# Designing a minibinder against an Hpt domain protein

The target is an Hpt domain-containing protein from Hypnocyclicus thermotrophus, possibly one domain of a longer chain. The site of interest spans its N-terminal segment and neighbouring helices and loops. The binder has 91 residues and three helices.

Target sequence: MVIIMTNEELKKIFLENNNKILNNLDKNNDNYRQAIHKLCSIAMCFDDDIVIDLSIEIAENKENKKLVKEKLDNLNNYIQINYKNY

Starting binder: DEEVEKLIEKLKKRALEILENIPEDYDDESLAAAEKGIKEMIKQLKELIKILEKVLKKHPGNEKAKELIEFLKELIKRKEHVLDRLKKRNQ

Structure prediction before any mutation:
């Protein structure tokens, strides 16, 4: 049986990493690149095509800060709605 | 035993770090780099399971070790499923 508290921690680290990306949009620094680098790895733990595909699209377009913000806001909203019990 | 519980909590924190820990040589910007990173994470998660199994042999009734092992196995299953999808996209 999967531990519910551990799934909650997975959601937390994903959302915290997403916030790091959002907080560093105006910067092309190591924090931004590291958070983008982690994005797909953490997203794959959800085994959800929408989460994975959005994360890949964001990572592939990391230089387009407007697209990253738009897609990441959508991803965060999707997680809050569809993984509420995590 | 408090020492065992502290060890298991440390191993749980290590598991969460593995999920965030991306090999320095890789960039998740491409599907090929993502595939290689997933394989490395699966390897690290399997090694952590081996450590937990040794803990469980010494403490066979420890439910927290059992639960963590099952969670890590589920994470590996999810990553293997994604790995299969990435292989299909690269074809």
């Amino acid at each position: 049986m999967v531990i519910i508290m551990t799934n909650e921690e997975l959601k937390k680290i994903f959302l915290e990493n997403n916030n790091k990306i959002l907080n560093n949009l105006d910067k092309n620094n190591d924090n931004y690149r590291q958070a983008i680098h982690k994005l797909c790895s953490i997203a794959m733990c959800f085994d959800d095509d929408i989460v994975i595909d959005l994360s890949i699209e964001i990572a592939e377009n990391k230089e387009n800060k407007k697209l990253v913000k738009e897609k990441l806001d959508n991803l965060n909203n999707y997680i809050q709605i569809n993984y509420k019990n995590y | 035993d408090e020492e065992v519980e502290k060890l298991i909590e440390k191993l749980k924190k290590r598991a969460l770090e593995i999920l965030e820990n991306i090999p320095e040589d890789y960039d998740d910007e491409s599907l090929a780099a993502a595939e290689k990173g997933i394989k490395e994470m699966i390897k690290q998660l399997k090694e952590l399971i081996k450590i937990l199994e040794k803990v469980l042999k010494k403490h066979p009734g420890n439910e927290k070790a059992k639960e963590l092992i099952e969670f890590l196995k589920e994470l590996i299953k999810r990553k293997e499923h994604v790995l299969d999808r990435l292989k299909k996209r690269n074809q």

Nothing here has been measured: every structure and every effect on binding comes from a prediction. Each mutant is built on the best design so far and compared with it. Substitutions always refer to the binder.

## Helix 3 and the end of helix 1

The first mutant is E67I, in helix 3. The starting design cannot be placed reliably on the target, so E67 has no known partner. After E67I, the binder is predicted to lose affinity relative to the start. Its placement remains uncertain, leaving no contacts to explain the loss, and E67 stays.

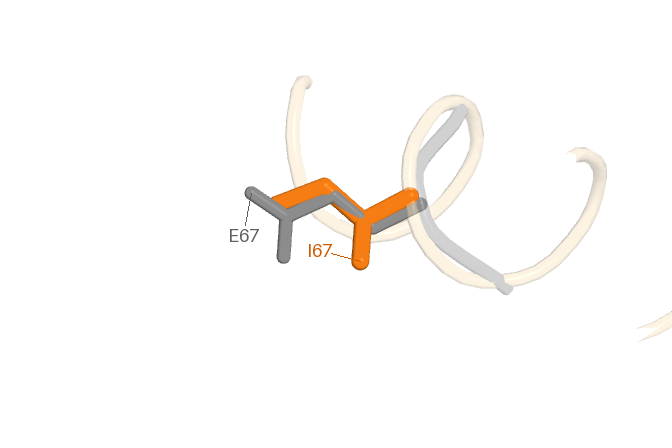
E67I, with the old binder laid onto the new pose and no target residue near enough to draw; close-ups show old side chains gray, new ones orange and target residues blue. Only one of the repeated predictions is pictured each time, with dashes for its possible hydrogen bonds; only those that persist from model to model count as bonds in the text.

L19I/D25P changes helix 1 and the following loop, where neither old residue has a reliable contact. The pair likely makes a tighter binder and is carried forward. A defined pose appears: binder I19 lies against target M5, I13 and C45, and its backbone hydrogen-bonds to target S41. Binder P25 only grazes target H37. Isoleucine may suit this hydrophobic patch while proline stiffens the loop, but their contributions cannot be separated.

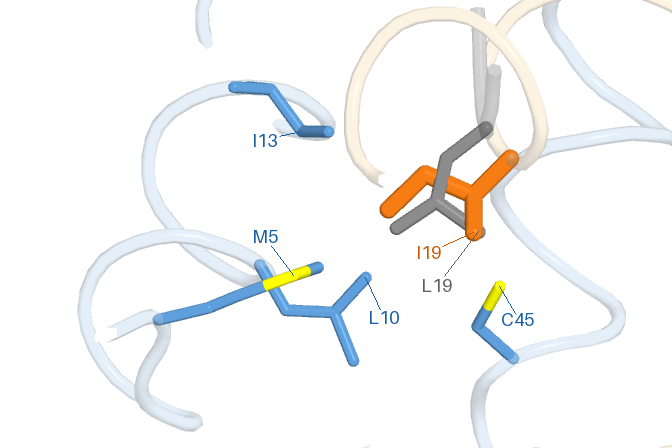
L19I beside target M5, L10, I13 and C45.

R89V replaces an arginine in helix 3 that forms a salt bridge with target D53. With the best design so far as the baseline, it sharply lowers predicted affinity and is dropped. The binder no longer docks in a dependable way. Valine has neither arginine's reach nor its charge, suggesting that the bridge helps anchor this end of the helix.

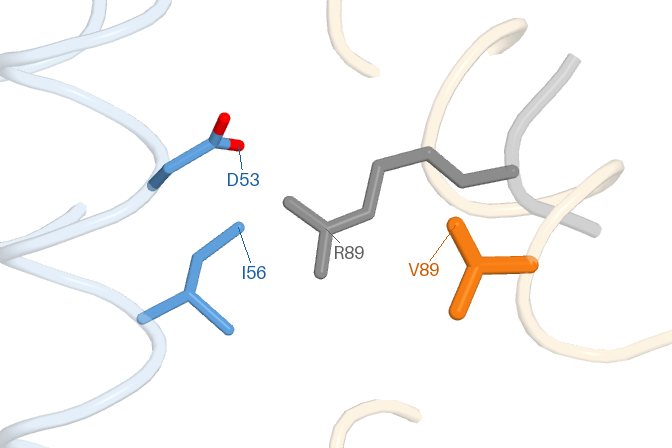
R89V with target D53 and I56.

## The target's N-terminal segment

L68Q alters a helix 3 leucine with no consistent target contact. In the model, this mutant behaves as a greatly improved binder, and it is kept. Binder Q68 rests against target I4 and M5 and hydrogen-bonds to the M5 backbone. Binder L16 also meets target I13, although binder K12 loses its bond to the target I3 backbone. A loop exposes polar backbone groups that leucine cannot satisfy, so glutamine's amide plausibly helps hold this segment.

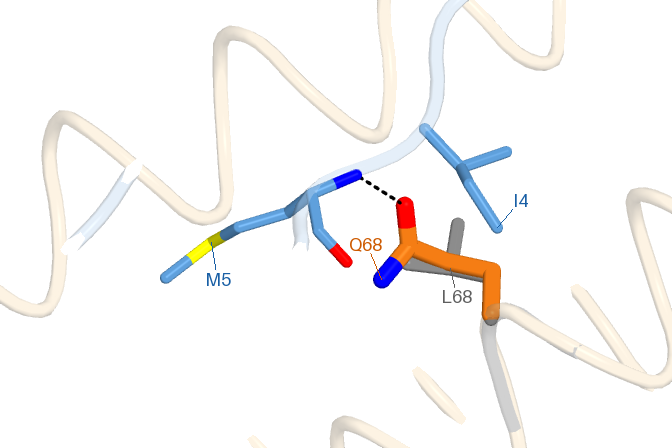
L68Q next to target I4 and M5.

In I8G/L75I, binder I8 in helix 1 starts out brushing target I4, while L75 in helix 3 contacts target M5 and C45. Think of the pair as a major downgrade to predicted binding; it is discarded. Binder G8 skims target V2 and I3, and I75 retains C45 but loses M5. New contacts from binder E5 to target M1 and binder R78 to target C45 do not compensate. Glycine may weaken the helix, or isoleucine may fit less well.

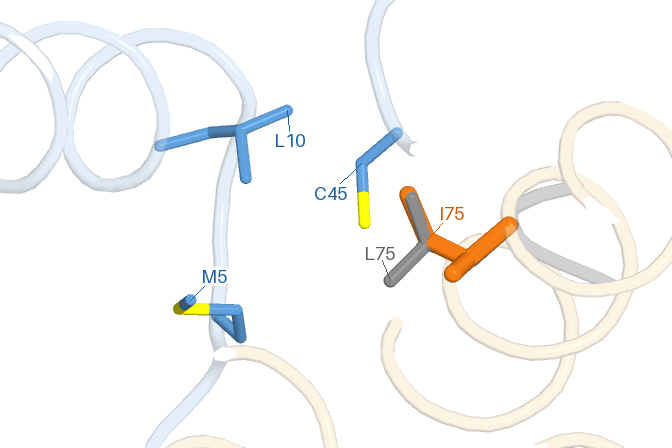
L75I near target M5, L10 and C45.

## Around target I13 and the acidic patch

I19L/E20Q changes adjacent helix 1 residues: I19 touches target M5, I13 and C45, and E20 touches target I13 and I42. Against the best design so far, the computed outcome is strongly negative for binding, and the pair is set aside. Binder L19 keeps M5, C45 and the backbone bond to target S41 but loses I13. Binder Q20 adds target K38, and binder K79 engages target S41 and M44. Leucine's different branching may fit the patch poorly, though this mutant does not isolate it.

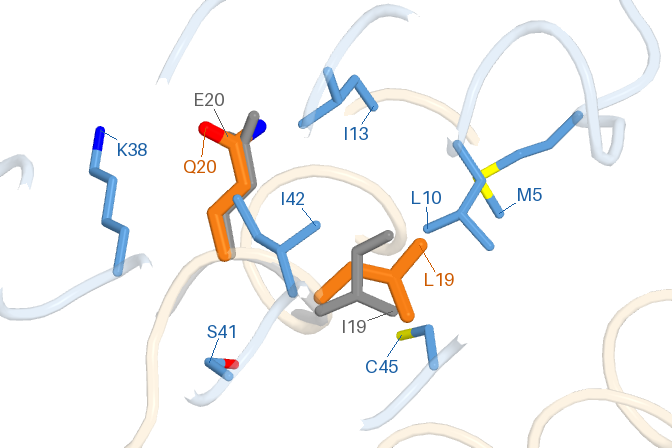
I19L/E20Q among target M5, I13, K38, I42 and C45.

E20Q/E29L again replaces the glutamate beside target I13 and I42, along with a loop glutamate that has no lasting contact. After these substitutions, the binder is expected to gain affinity, and both are retained. Binder Q20 again adds target K38, and L29 reaches target C40. Binder V82 now meets target D47 and I52, and binder R89 gains a salt bridge to target D49. Shedding negative charge and adding a nonpolar contact could both help. Since Q20 is tolerated here, I19L is the likelier cause of the previous loss.

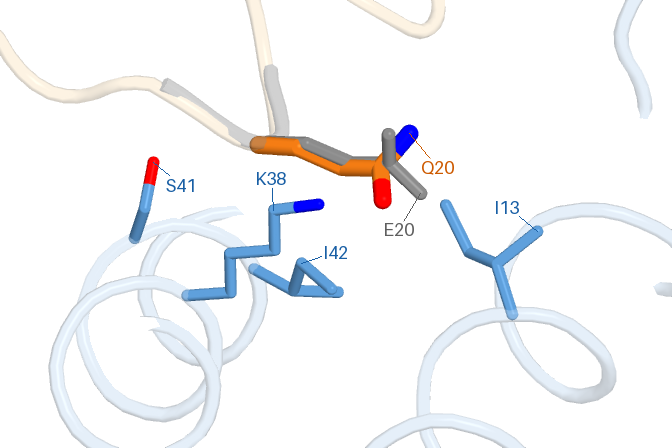
E20Q with target I13, K38, S41 and I42.

Q68E/V82T targets two helix 3 residues: Q68 holds target I4 and M5, and V82 sits against target D47 and I52. The pair likely makes a much looser binder and is not kept. Binder E68 shows the same contacts as glutamine, while T82 keeps I52 and shifts to target M44, bonding to its backbone. Binder R85 trades target D47 for D53, and binder R89 loses target D49. The rearranged bridges may be costly, as may a charge beside hydrophobic residues.

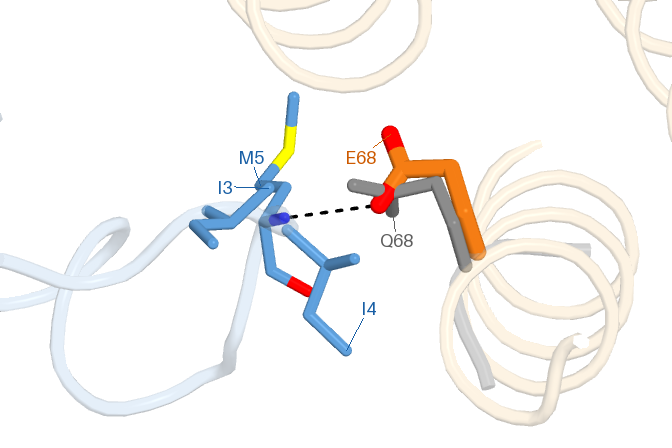
Q68E beside target I3, I4 and M5.

Q20Y/R89Y replaces the glutamine against target I13, K38 and I42 and the arginine bridging target D49 and D53. Relative to the best design so far, it greatly lowers modelled affinity and is rejected. No reliable binding arrangement survives. Tyrosine may crowd position 20, but removing the charge at 89 is also suspect, given the similar result with valine.

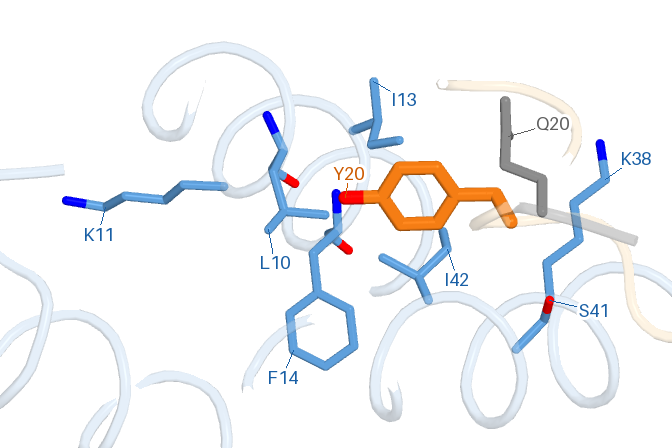
Q20Y laid onto the earlier design's pose, near target I13, F14, K38 and I42.

## Target D47, D49 and M44

E9I/H81R changes E9 in helix 1, which contacts target I3, and H81 in helix 3, which touches and hydrogen-bonds to target D47. The mutant behaves as an improved binder in the prediction and becomes the best design so far. Binder I9 keeps the I3 contact, and R81 forms a salt bridge with D47, which binder V82 no longer touches. Both changes make chemical sense, pairing nonpolar with nonpolar and a dependable positive charge with an acid, but neither is tested alone.

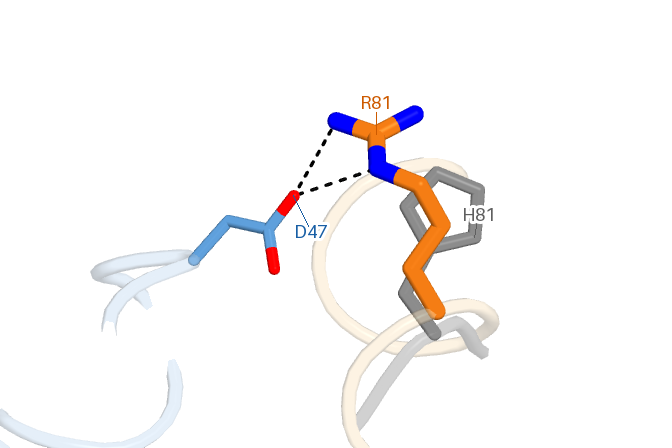
H81R facing target D47.

R85K shortens a helix 3 side chain that forms salt bridges with target D47 and D49. Think of it as a steep downgrade to computed binding, so arginine stays. Binder K85 holds D49 but loses D47. Farther away, binder A15 loses target M5, I19 loses its backbone bond to target I42, and L29 loses target I56, despite new contacts elsewhere. Charge alone seems insufficient: arginine's broad guanidinium group can probably span the aspartates in a way lysine cannot.

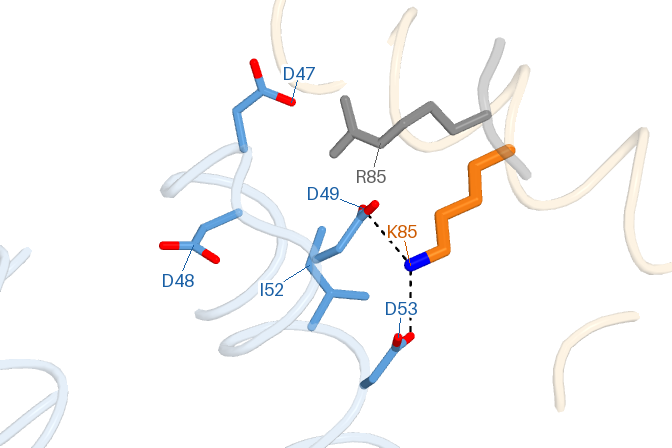
R85K among target D47, D48, D49, I52 and D53.

E5D/K79R involves two marginal contacts: E5 in helix 1 grazes target I3, and K79 in helix 3 grazes target S41, M44 and C45. The computed outcome is strongly negative for binding, and neither is retained. Binder D5 has no persistent partner, while R79 leans on target M44 and bonds to the target S41 backbone. However, binder I19 and N21 lose their backbone bonds to target I42 and S41, respectively, and binder L29 leaves target C40. Arginine may compete with the binder's loop for this surface.

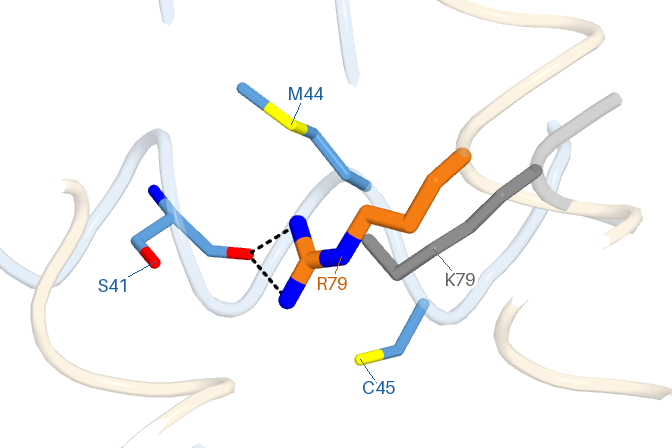
K79R, from the E5D/K79R mutant, with target S41, M44 and C45.

K54E/K79R changes the same lightly engaged K79, together with a helix 2 lysine that has no regular target contact. After this pair, the binder is predicted to lose affinity, and both lysines stay. Binder E54 remains unengaged, and R79 again bonds to the target S41 backbone. The contacts do not explain the loss, though the shared K79R is suspect.

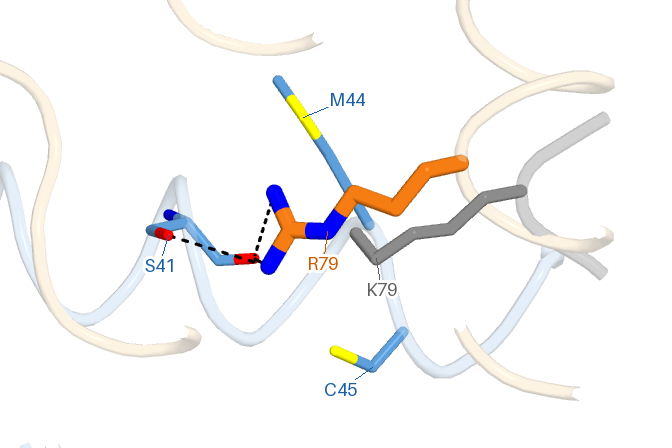
K79R, from the K54E/K79R mutant, with target S41, M44 and C45.

## The binder's first loop and helix 3

I22A trims a loop residue that lies against target H37 and S41 and bonds to both through its backbone. It likely makes a looser binder and is dropped. Binder A22 retains only the H37 bond, and binder A15, I19 and L29 lose their links to target M5, I42 and I56, respectively. The isoleucine side chain appears to help seat the loop and its neighbours.

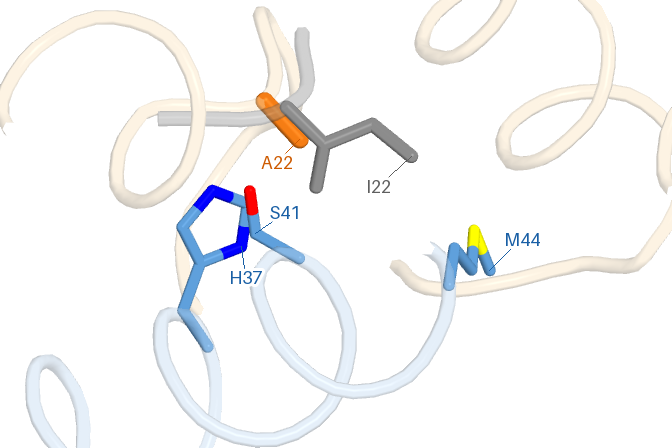
I22A beside target H37, S41 and M44.

E5D/V82A shortens binder E5, at the edge of target I3, and V82, which contacts target I52. With the best design so far as the baseline, it lowers expected affinity and is not kept. Binder D5 touches I3, and A82 exchanges I52 for target M44. Binder K79 bonds to target S41, while the backbone bonds from binder I19 and N21 disappear. A smaller residue at 82 may let helix 3 shift, although E5D could contribute.

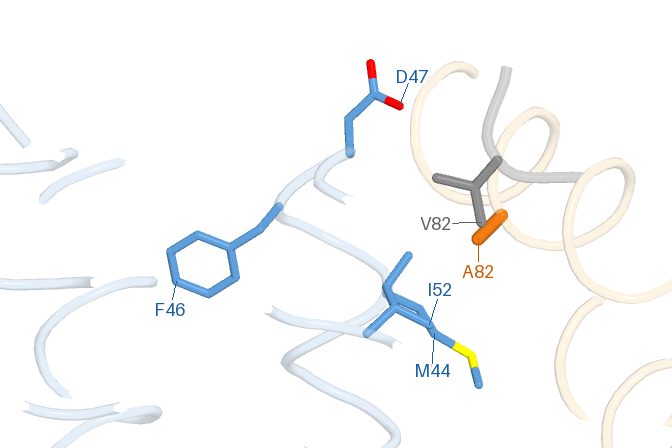
V82A with target M44, F46, D47 and I52.

I22G removes the side chain resting on target H37 and S41 altogether. The modelled mutant behaves as a severely compromised binder and is discarded. Binder G22 keeps the backbone bonds to both residues but none of the packing. Binder K12 also loses target V2 and I3, and binder A15 loses target M5. Together with alanine, this suggests that side-chain bulk matters here, with glycine's flexibility a possible further cost.

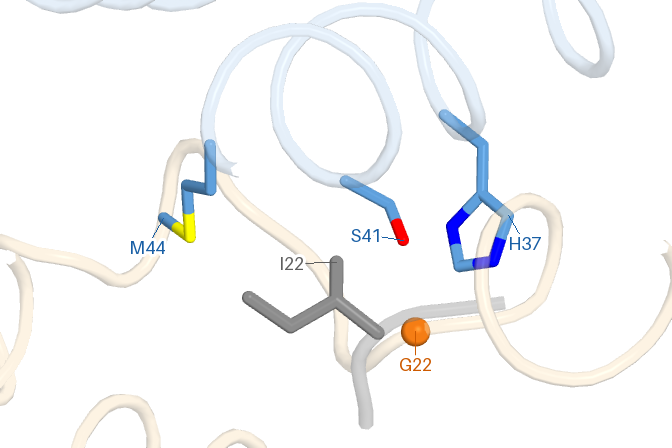
I22G near target H37, S41 and M44.

V82A/R85K replaces the valine against target I52 and the arginine bridging target D47 and D49. Think of it as a downgrade to predicted binding, also not retained. Binder A82 again moves to target M44, while K85 turns to target I52 and a salt bridge with D53. The backbone bonds from binder I19 and N21 are lost. The penalty is milder than for R85K alone, perhaps because lysine finds another acid, but it still does not reproduce arginine's bridges.

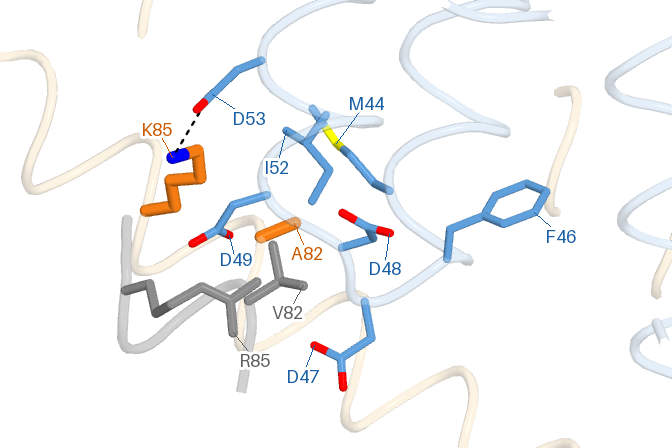
V82A/R85K among target M44, D47, D49, I52 and D53.

P23Y/K64L changes a loop proline with no steady partner and a helix 3 lysine touching target I3. Against the best design so far, the computed outcome is negative for binding, and the pair is dropped. Binder Y23 stays unengaged, L64 adds target I4, and binder L75 gains target M5. Yet binder A15 loses M5, and binder I19 and I22 lose their backbone bonds to target I42 and H37, respectively. Removing proline may loosen the loop, though the substitutions are not separated.

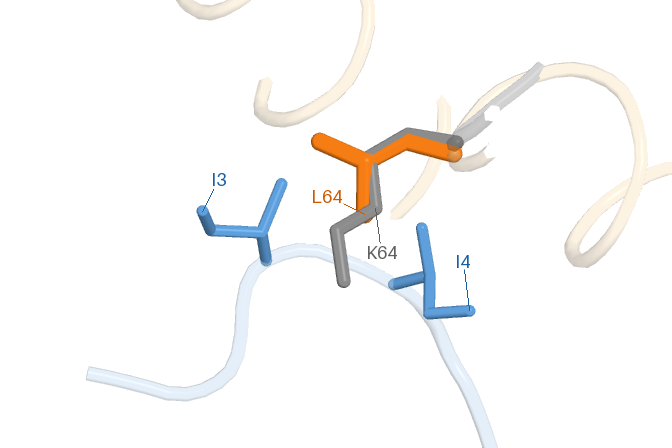
K64L next to target I3 and I4.

## What the target wants from a binder

The best design overall carries E9I/L19I/E20Q/D25P/E29L/L68Q/H81R. It has a confidently modelled interface and is predicted to bind far better than the start.

Final binder: DEEVEKLIIKLKKRALEIIQNIPEPYDDLSLAAAEKGIKEMIKQLKELIKILEKVLKKHPGNEKAKEQIEFLKELIKRKERVLDRLKKRNQ

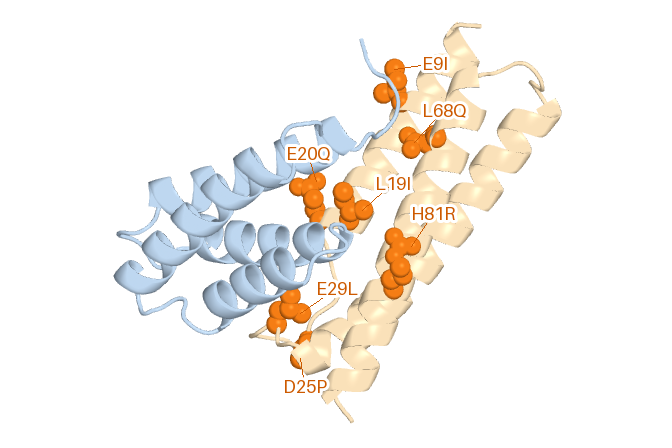
The final complex, with the target pale blue, the binder pale orange and side chains that differ from the start as orange spheres.

Along the target's N-terminal segment, the predictions favor nonpolar contacts with I3, I4 and M5, backed by hydrogen bonds to the exposed backbone. Binder Q68 is the clearest case, with I9, K12, A15, L16 and F71 alongside it.

In the middle of the site, they favor isoleucine at binder 19, against target M5, I13 and C45, and a bulky hydrophobic residue at 22, against target H37 and S41. Binder Q20 and L29 extend this surface, though they are supported only as a pair. The backbone bonds from binder 19, 21 and 22 appear worth protecting, since many weaker mutants lose some of them.

At target D47, D49 and D53, the predictions favor arginines at binder 81, 85 and 89, with V82 against target I52. The evidence is most direct for 85 and 89.

The predictions argue against neutral residues at binder 89, lysine at 85 and small residues at 22. From paired substitutions, they also caution against leucine at 19, glutamate at 68, arginine at 79, and alanine or threonine at 82. A new local contact often fails to help when established contacts elsewhere are lost.